# A nanobody and its variants against trans-3-hydroxy-L-proline dehydratase

The starting design is a 124-residue nanobody: QVQLVESGGGLVQAGGSLRLSCAASFYDFDNYAMAWFRRAPGKEREFVAAIDLTGNQTYYADSVKGRFTISRDHAKNTVSLQMNSLRPEDTAVYYCAIKYGWGYDSTPDQYDRWGQGTRVTVSA

Its target is trans-3-hydroxy-L-proline dehydratase (lhpH) from Colwellia psychrerythraea: MTKNIAQAAVKFEQWQPKIEQESYLTINSLECHTGGEPLRIITSGFPVLKGNTILAKANDCKQNYDQLRRALMFEPRGHADMYGAIITDAERDDSHFGAVFIHNEGYSSMCGHAVIALTKTAVESGVVARTGDVTQVVIDVPCGQIYAMAYSHNNVVKHVSFQCVPSFVYAKDQQVEVDGIGMVQFDIAYGGAFYAYVQASSLGLSLVPEQQEKLIAYGRKIKQAIIPQFEINHPTTAELSFLYGVIFIDDSPNQDVHSRNVCIFADGELDRSPTGSGVSGRIALHHAKQQIVLNETITIESILASSFSVRAIETVCFAGFDAVIPEVTGDAYVCGKGQWFINAEDPLKYGFLLR

Backbone model:
């Protein structure tokens, strides 16, 4: 009477949606992380986004397919602080492909952890042909064109570096009164998105996983206090004119690294990585304050003690700002492949968050 | 690359029948609703018929109800339009179109991709 359990498991694996009986949408993905920050790379089943620019494609998704973003970012298919990328055609003739960045709260202009994962997987899947141990990948993203380098050993991409867009200081030595916290000192810089940089020790915060709820609460309050009191204007692109997040900075308990970053972005999402666009803005701050020289590399940890390395590789003038070109280096891992079903009759088809 | 290729057009006498076919060459065919539109000389595109992504919900313009039947084959990535009791007024170029997701629309602007069309001529 005992059934072979392996035969039962094979039948479970053979399940297929009954597409002639029920209305399913089927979406496929690669599941990655960079320093602990997730990236769901949407590979097929998503609608083709309209627009001649990546910003226009992101706006098309927001206006016409935002429920699909929720379905893929929220429970049960995603989770709190989930992050994704939709692969698109390139905006520019000299780019390999484009990407729209999605997360629980919406869309982002730049995502360094995503660039690292996309670069690794583009080379390893053959989207970009290898040119030796080092392969260049060029990606169009909402904030501009990203030049990344994949460093391979035995045909496995081990490290990725990318040049961020021109990164600059927007405002230094600002302060704001935050209800329940007090006076908060901050700088604003751009490294693909605008961040407010705050010294964690000045607020009695520790950049450890045990304080994640307090870090999120403070990040939300600080961001909401800054927005009405400070005008953010991107010098060339009005759609990028917003404060994306707050980055808390502190010393690291690891003496082999420069410091630690914890980014609270969007509406209270916590980046598990050191935040690539965040460390890019930070290098612009350090350079402007004469704390580093060109090509001086520093290593910055996340809340999980994963790390990125960053340096300023050159200076440029960008729309009247004294800017630098940062280079960020990090590692990504592929941790899964997904096939996701959305049933038209499912009352929870567009997902939910319980956090 | 998404391609839609119509076939089955031609010349037919009034009262006759034709079967149009549209072949889709893309991975995500099952995520799309499909429709036929037509354009007569000197006129704008008009809706003919649509079928949802399951194949079970069909929609027809009043001018073709009872004469035309739309169907789809998920295994072959095709949609078909059986046209019976053809009239000279049915003379047009017939276009296959796809729309992502559930439901249908009778407005051409709501469709994501179009075939190149197949000509149907109905003689008196």
């Amino acid at each position: 009477m005992t059934k072979n359990i392996a035969q039962a498991a094979v039948k479970f694996e053979q399940w297929q949606p009954k597409i002639e009986q029920e209305s399913y949408l089927t979406i496929n993905s690669l599941e990655c992380h960079t320093g602990g920050e997730p990236l769901r790379i949407i590979t097929s089943g998503f609608p083709v986004l309209k627009g001649n620019t990546i910003l226009a494609k992101a706006n098309d998704c927001k206006q016409n397919y935002d429920q699909l973003r929720r379905a893929l970012m929220f429970e049960p298919r995603g989770h709190a602080d989930m992050y994704g990328a939709i692969i698109t055609d390139a905006e520019r003739d000299d780019s390999h492909f484009g990407a729209v960045f999605i997360h629980n709260e919406g869309y982002s202009s730049m995502c360094g952890h995503a660039v690292i994962a996309l670069t690794k997987t583009a080379v390893e899947s053959g989207v970009v042909a290898r040119t030796g141990d080092v392969t260049q990948v060029v990606i169009d993203v909402p904030c501009g064109q990203i030049y990344a380098m994949a460093y391979s050993h035995n045909n496995v991409v081990k490290h990725v570096s990318f040049q961020c867009v021109p990164s600059f200081v927007y405002a230094k030595d600002q302060q704001v009164e935050v209800d329940g916290i007090g006076m908060v000192q901050f700088d604003i810089a751009y490294g693909g998105a605008f961040y407010a940089y705050v010294q964690a020790s000045s607020l009695g915060l520790s950049l450890v996983p045990e304080q994640q709820e307090k870090l999120i609460a403070y990040g939300r309050k600080i961001k909401q206090a800054i927005i009405p009191q400070f005008e953010i204007n991107h010098p060339t692109t009005a759609e990028l004119s917003f404060l994306y997040g707050v980055i808390f900075i502190d010393d690291s308990p690891n003496q082999d690294v420069h410091s630690r970053n914890v980014c609270i972005f969007a509406d209270g999402e916590l980046d598990r990585s050191p935040t690539g666009s965040g460390v890019s803005g930070r290098i612009a701050l350090h350079h402007a304050k004469q704390q580093i020289v060109l090509n001086e590399t520093i290593t910055i940890e996340s809340i999980l003690a994963s790390s990125f390395s960053v340096r300023a590789i050159e200076t440029v003038c960008f729309a009247g700002f004294d800017a630098v070109i940062p280079e960020v280096t990090g590692d990504a891992y592929v941790c899964g492949k997904g096939q996701w079903f959305i049933n038209a009759e499912d009352p929870l088809k567009y997902g939910f968050l319980l956090r | 690359q998404v391609q839609l290729v119509e076939s089955g057009g031609g010349l037919v006498q009034a009262g006759g029948s034709l079967r149009l076919s549209c072949a889709a060459s893309f991975y995500d065919f099952d995520n799309y609703a499909m429709a036929w539109f037509r354009r007569a000389p000197g006129k704008e595109r008009e809706f003919v018929a649509a079928i949802d992504l399951t194949g079970n919900q069909t929609y027809y313009a009043d001018s073709v109800k009872g004469r035309f039947t739309i169907s789809r084959d998920h295994a072959k990535n095709t949609v078909s339009l059986q046209m019976n009791s053809l009239r000279p007024e049915d003379t047009a170029v017939y276009y296959c179109a796809i729309k992502y997701g559930w439901g249908y629309d009778s407005t051409p602007d709501q469709y994501d991709r179009w075939g190149q069309g197949t000509r149907v001529t109905v003689s008196a």

No binding has been measured; the structures and outcomes here are all computed predictions. Numbering runs sequentially along each chain, not by an antibody scheme.

All three binding loops meet the target. In CDR1, Asn31 lies against target Leu25 and hydrogen-bonds to the backbone of target Thr26 and Gly45. CDR2 sits by target Glu20 and Ser23. In CDR3, Tyr100 and Trp102 cover a largely hydrophobic surface that includes target Leu25, Phe46, Leu68 and Ile342.

Each design adds binder edits to the best so far, called the working design, and is compared with it.

## CDR1 and CDR2

Q: Is D52H/Q57H something I'd regret ordering, binding-wise?

A: Not really; predicted binding is about the same. Binder His52 only grazes target Ser23, as the aspartate does, and position 57 has no lasting contact either way. Neither histidine finds a new partner, and the working design stays.

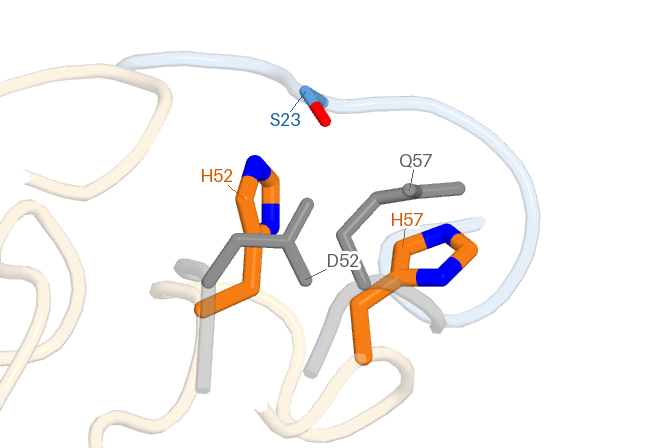
D52H/Q57H beside target Ser23, with old side chains gray, new ones orange and target residues blue. Dashes in these pictures mark polar contacts in a single prediction; the text counts only contacts that most of the models share.

Q: Is N31Y/N56R expected to increase affinity?

A: No; a large decrease is expected. The binder can no longer be placed reliably. The edits remove Asn31 and Asn56, both hydrogen-bonded to target backbone. A bulky tyrosine may not fit where the small amide sits, though this pair cannot separate the two effects.

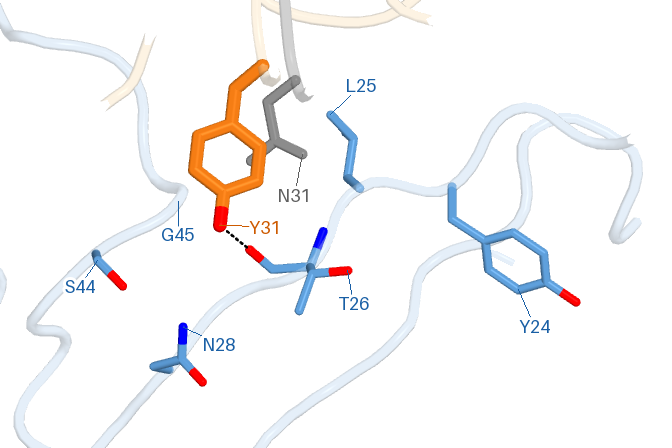
N31Y with target Leu25, Thr26 and Gly45.

Q: Tell me plainly, does D28F/Q57R help or harm binding?

A: Neither, really, in the prediction. Binder Asp28 hydrogen-bonds to the backbone of target Gly45, whereas Phe28 rests against target Thr26, Ser44 and Gly45. The new packing plausibly offsets the lost bond. Binder Arg57 finds no steady partner, and neither edit is kept.

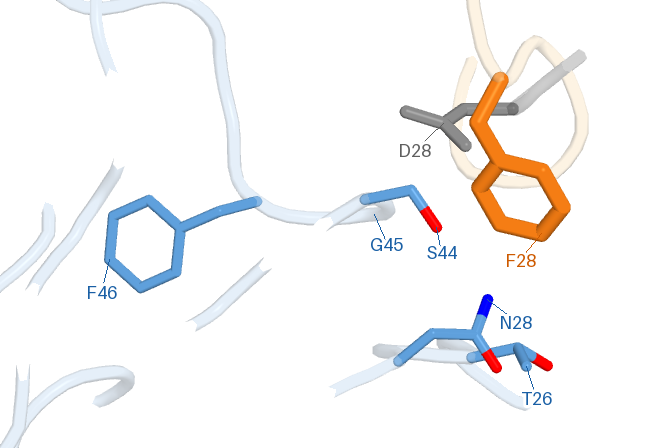
D28F with target Thr26, Ser44 and Gly45.

Q: Would you kindly tell me whether N56K/Q57K improves affinity?

A: Yes, predicted affinity improves slightly. Binder Lys56 keeps the asparagine's hydrogen bond to the backbone of target Glu20 and lays its longer chain along target Glu20 and Gln21. Binder Lys57 makes no steady contact. Positive charge may suit this acidic stretch, although no salt bridge appears. Both edits enter the working design.

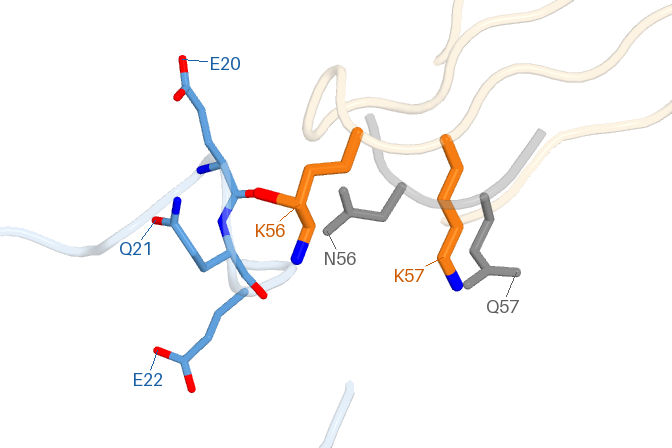
N56K/Q57K with target Glu20, Gln21 and Glu22.

## CDR2 and the base of CDR3

Q: True or false: with D52N/D112Y, the binder no longer binds as well as the working design?

A: True; it is predicted to bind far less well. Beforehand, binder Asp52 has no steady contact and Asp112 only brushes target Lys50 and Tyr65. Afterwards, no dependable binding position emerges. Such light contacts do not explain so large a loss, and both edits are dropped.

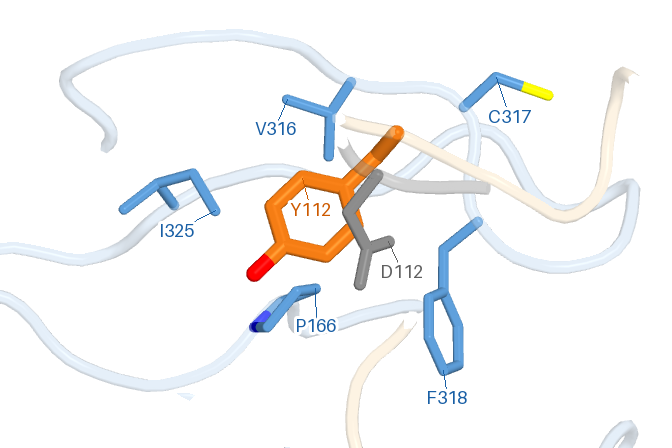
D112Y, with the old binder laid onto the new pose, near target Pro166, Phe318 and Ile325.

Q: Would I regret ordering K56N/K57M?

A: Probably; modelled binding gets far worse. Binder Lys56, which lies along target Glu20 and Gln21, is gone, and the placement becomes uncertain. Yet this sequence differs from the start only by Met57, which casts suspicion on the methionine. Position 57 has no steady contact beforehand, so the contacts offer no reason. The lysines stay.

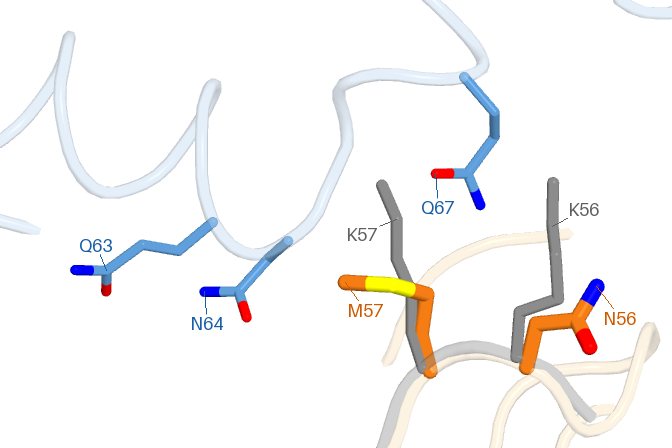
K56N/K57M, with the old binder overlaid on the new pose, near target Gln63, Asn64 and Gln67.

## Around target Leu25

Q: Should Y27N/N31E be expected to raise affinity?

A: No; a steep fall is expected. In the working design, Tyr27 touches target Val48 and bonds to the backbone of target Phe46, while binder Asn31 bonds to target Thr26 and Gly45. The variant has no trustworthy pose. Losing the ring could matter, as could installing glutamate, whose charged side chain cannot donate hydrogen bonds.

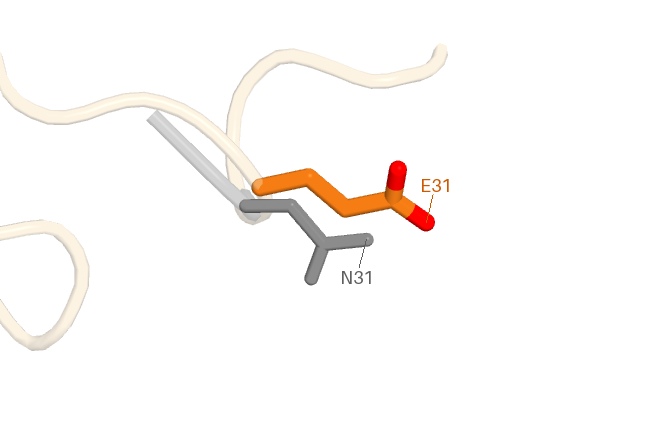
N31E, with the old binder laid onto the new pose and no target residue close enough to draw.

Q: Plainly put, does N31H help or harm binding?

A: It harms predicted binding greatly. This edit isolates binder Asn31, and it alone leaves the complex without a reliable arrangement. Histidine can form hydrogen bonds, but its ring probably cannot reproduce the amide's fit against target Leu25 and the backbone of Thr26 and Gly45. The asparagine stays.

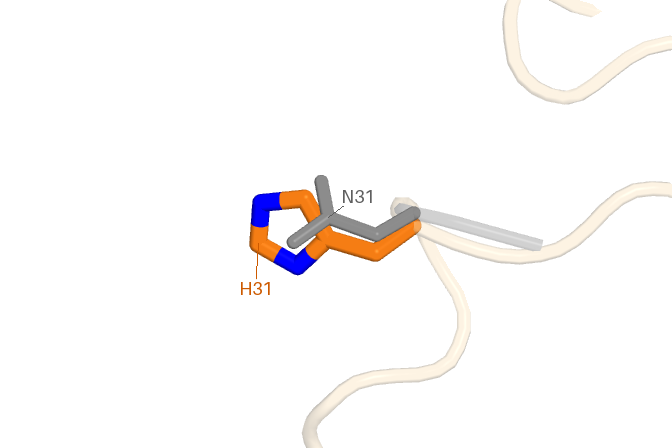
N31H, with the old binder overlaid on the new pose and no target residue within drawing range.

Q: I'd be much obliged to know: does D52A/L53M improve affinity?

A: Yes, computed affinity improves. Binder Ala52 meets target Glu22, where the aspartate has no steady contact. Binder Met53 settles against target Leu25, which the leucine only skims. Removing a negative charge near a glutamate and adding hydrophobic reach could both help, but neither is tested alone. Both edits join the working design.

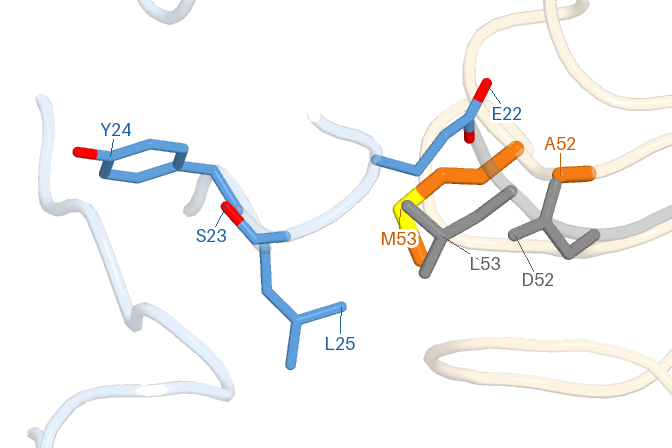
D52A/L53M with target Glu22, Ser23, Tyr24 and Leu25.

## CDR3 and the loop around target Val48

Q: True or false: with R113M, binding falls below that of the working design?

A: False; it is predicted to bind about as well. Binder Arg113 lightly brushes target Val48, Leu49 and Lys50. Methionine makes firmer contact with Val48, but binder Val2 loses its own contact there, perhaps making an even trade. The edit is not kept.

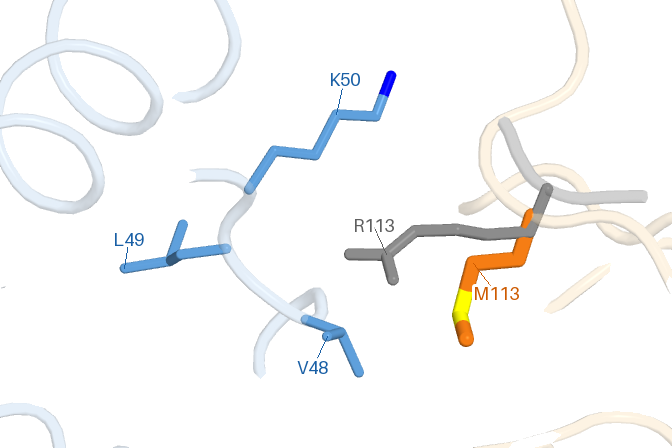
R113M with target Val48, Leu49 and Lys50.

Q: Is R113Y an order I'd come to regret?

A: No, it greatly improves predicted binding. In place of arginine's glancing contacts, binder Tyr113 hydrogen-bonds to the backbone of target Val48 and leans on target Lys50. A ring tipped with a hydroxyl offers both packing and a polar bond, which may explain its advantage over methionine. The working design takes this edit.

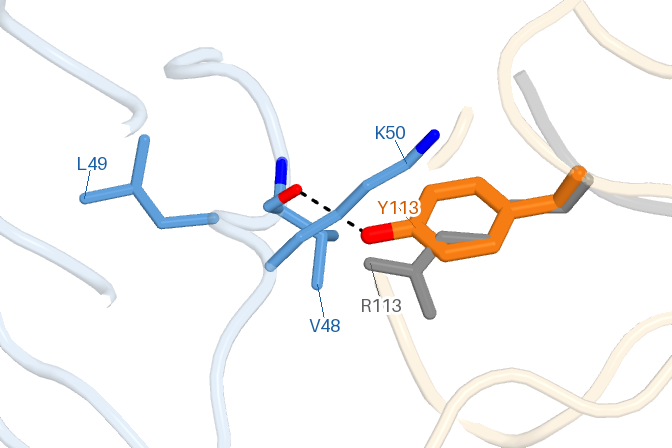
R113Y with target Val48, Leu49 and Lys50.

Q: Is an increase in affinity expected from M53L/Y100V?

A: No; a large decrease is expected. Binder Tyr100 spans target Leu25, Phe46, Pro47, Tyr65 and Leu68 and bonds to the backbone of Gly45, while binder Met53 also meets Leu25. With the edits, the pose is unresolved. Earlier designs tolerate Leu53, so the likelier cause is valine, which seems too short to cover this patch.

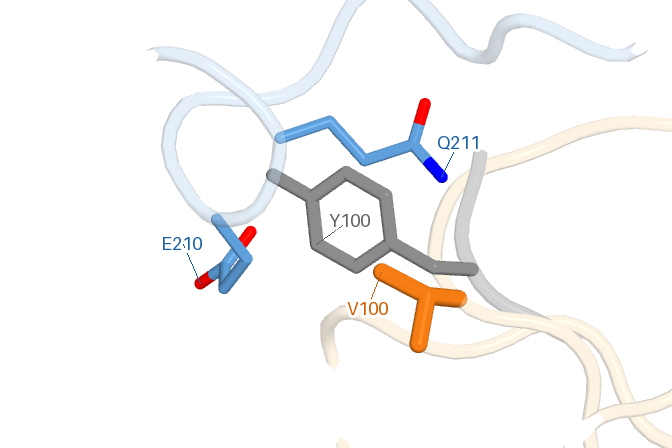
Y100V, with the old binder laid onto the new pose, near target Glu210 and Gln211.

Q: Tell me straight, does W102V/Y113Q help or harm binding?

A: It harms modelled binding severely. Binder Trp102 bonds to the backbone of target Ser23 and nestles among target Leu25, Ile342, Ala344, Lys349 and Tyr350, while binder Tyr113 holds the Val48 loop. Without these rings, no convincing placement remains. Tryptophan's broad contact suggests it is the greater loss, but the pair cannot establish that.

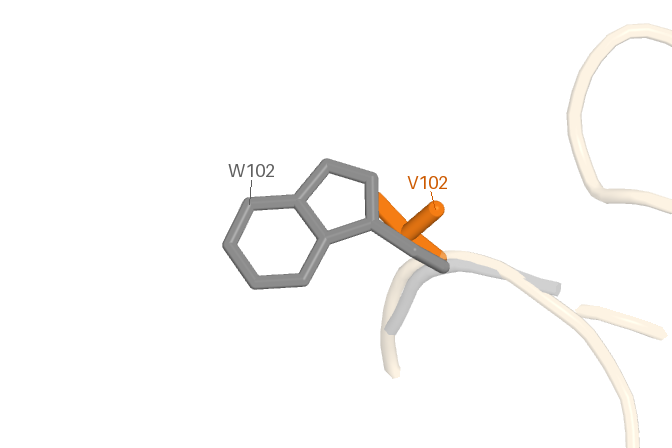
W102V, with the old binder overlaid on the new pose and no target residue near enough to show.

Q: Could you please tell me whether D28T/Y32D improves affinity?

A: No, predicted affinity drops sharply. Binder Asp28 rests against target Ser44, and binder Tyr32 bonds to the backbone of target Val48; neither replacement holds a steady contact. A new salt bridge between binder Asp112 and target Lys50 apparently cannot compensate. The working design stands.

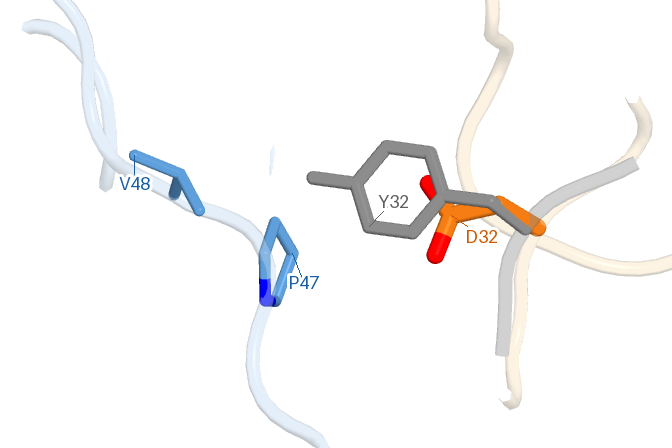
Y32D with target Pro47 and Val48.

## The whole interface

The best design carries D52A/L53M/N56K/Q57K/R113Y and has a confidently modelled interface. It is predicted to bind far better than the start.

Final sequence: QVQLVESGGGLVQAGGSLRLSCAASFYDFDNYAMAWFRRAPGKEREFVAAIAMTGKKTYYADSVKGRFTISRDHAKNTVSLQMNSLRPEDTAVYYCAIKYGWGYDSTPDQYDYWGQGTRVTVSA

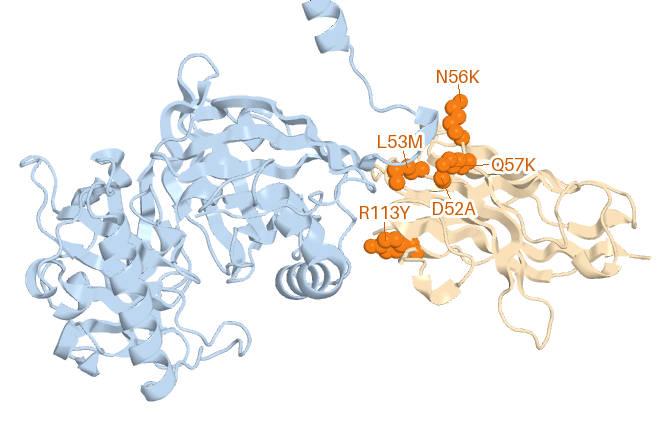
The final complex, with the target pale blue, the binder pale orange and side chains that differ from the start as orange spheres.

The predictions favor a binder that covers the hydrophobic surface around target Leu25 and hydrogen-bonds to nearby backbone. The clearest evidence, from single edits, supports a small amide at binder position 31 and tyrosine at 113. Paired edits suggest keeping the binder's aromatic Tyr27, Tyr32, Tyr100 and Trp102. In CDR2, the predictions favor small, neutral Ala52 together with flexible, hydrophobic Met53 and, slightly, lysines at 56 and 57 near target Glu20 and Glu22.

They argue against rings or negative charge at binder position 31 and against shrinking those aromatic side chains. Met57 and the D52N/D112Y pair are also disfavored, for reasons the contacts leave open.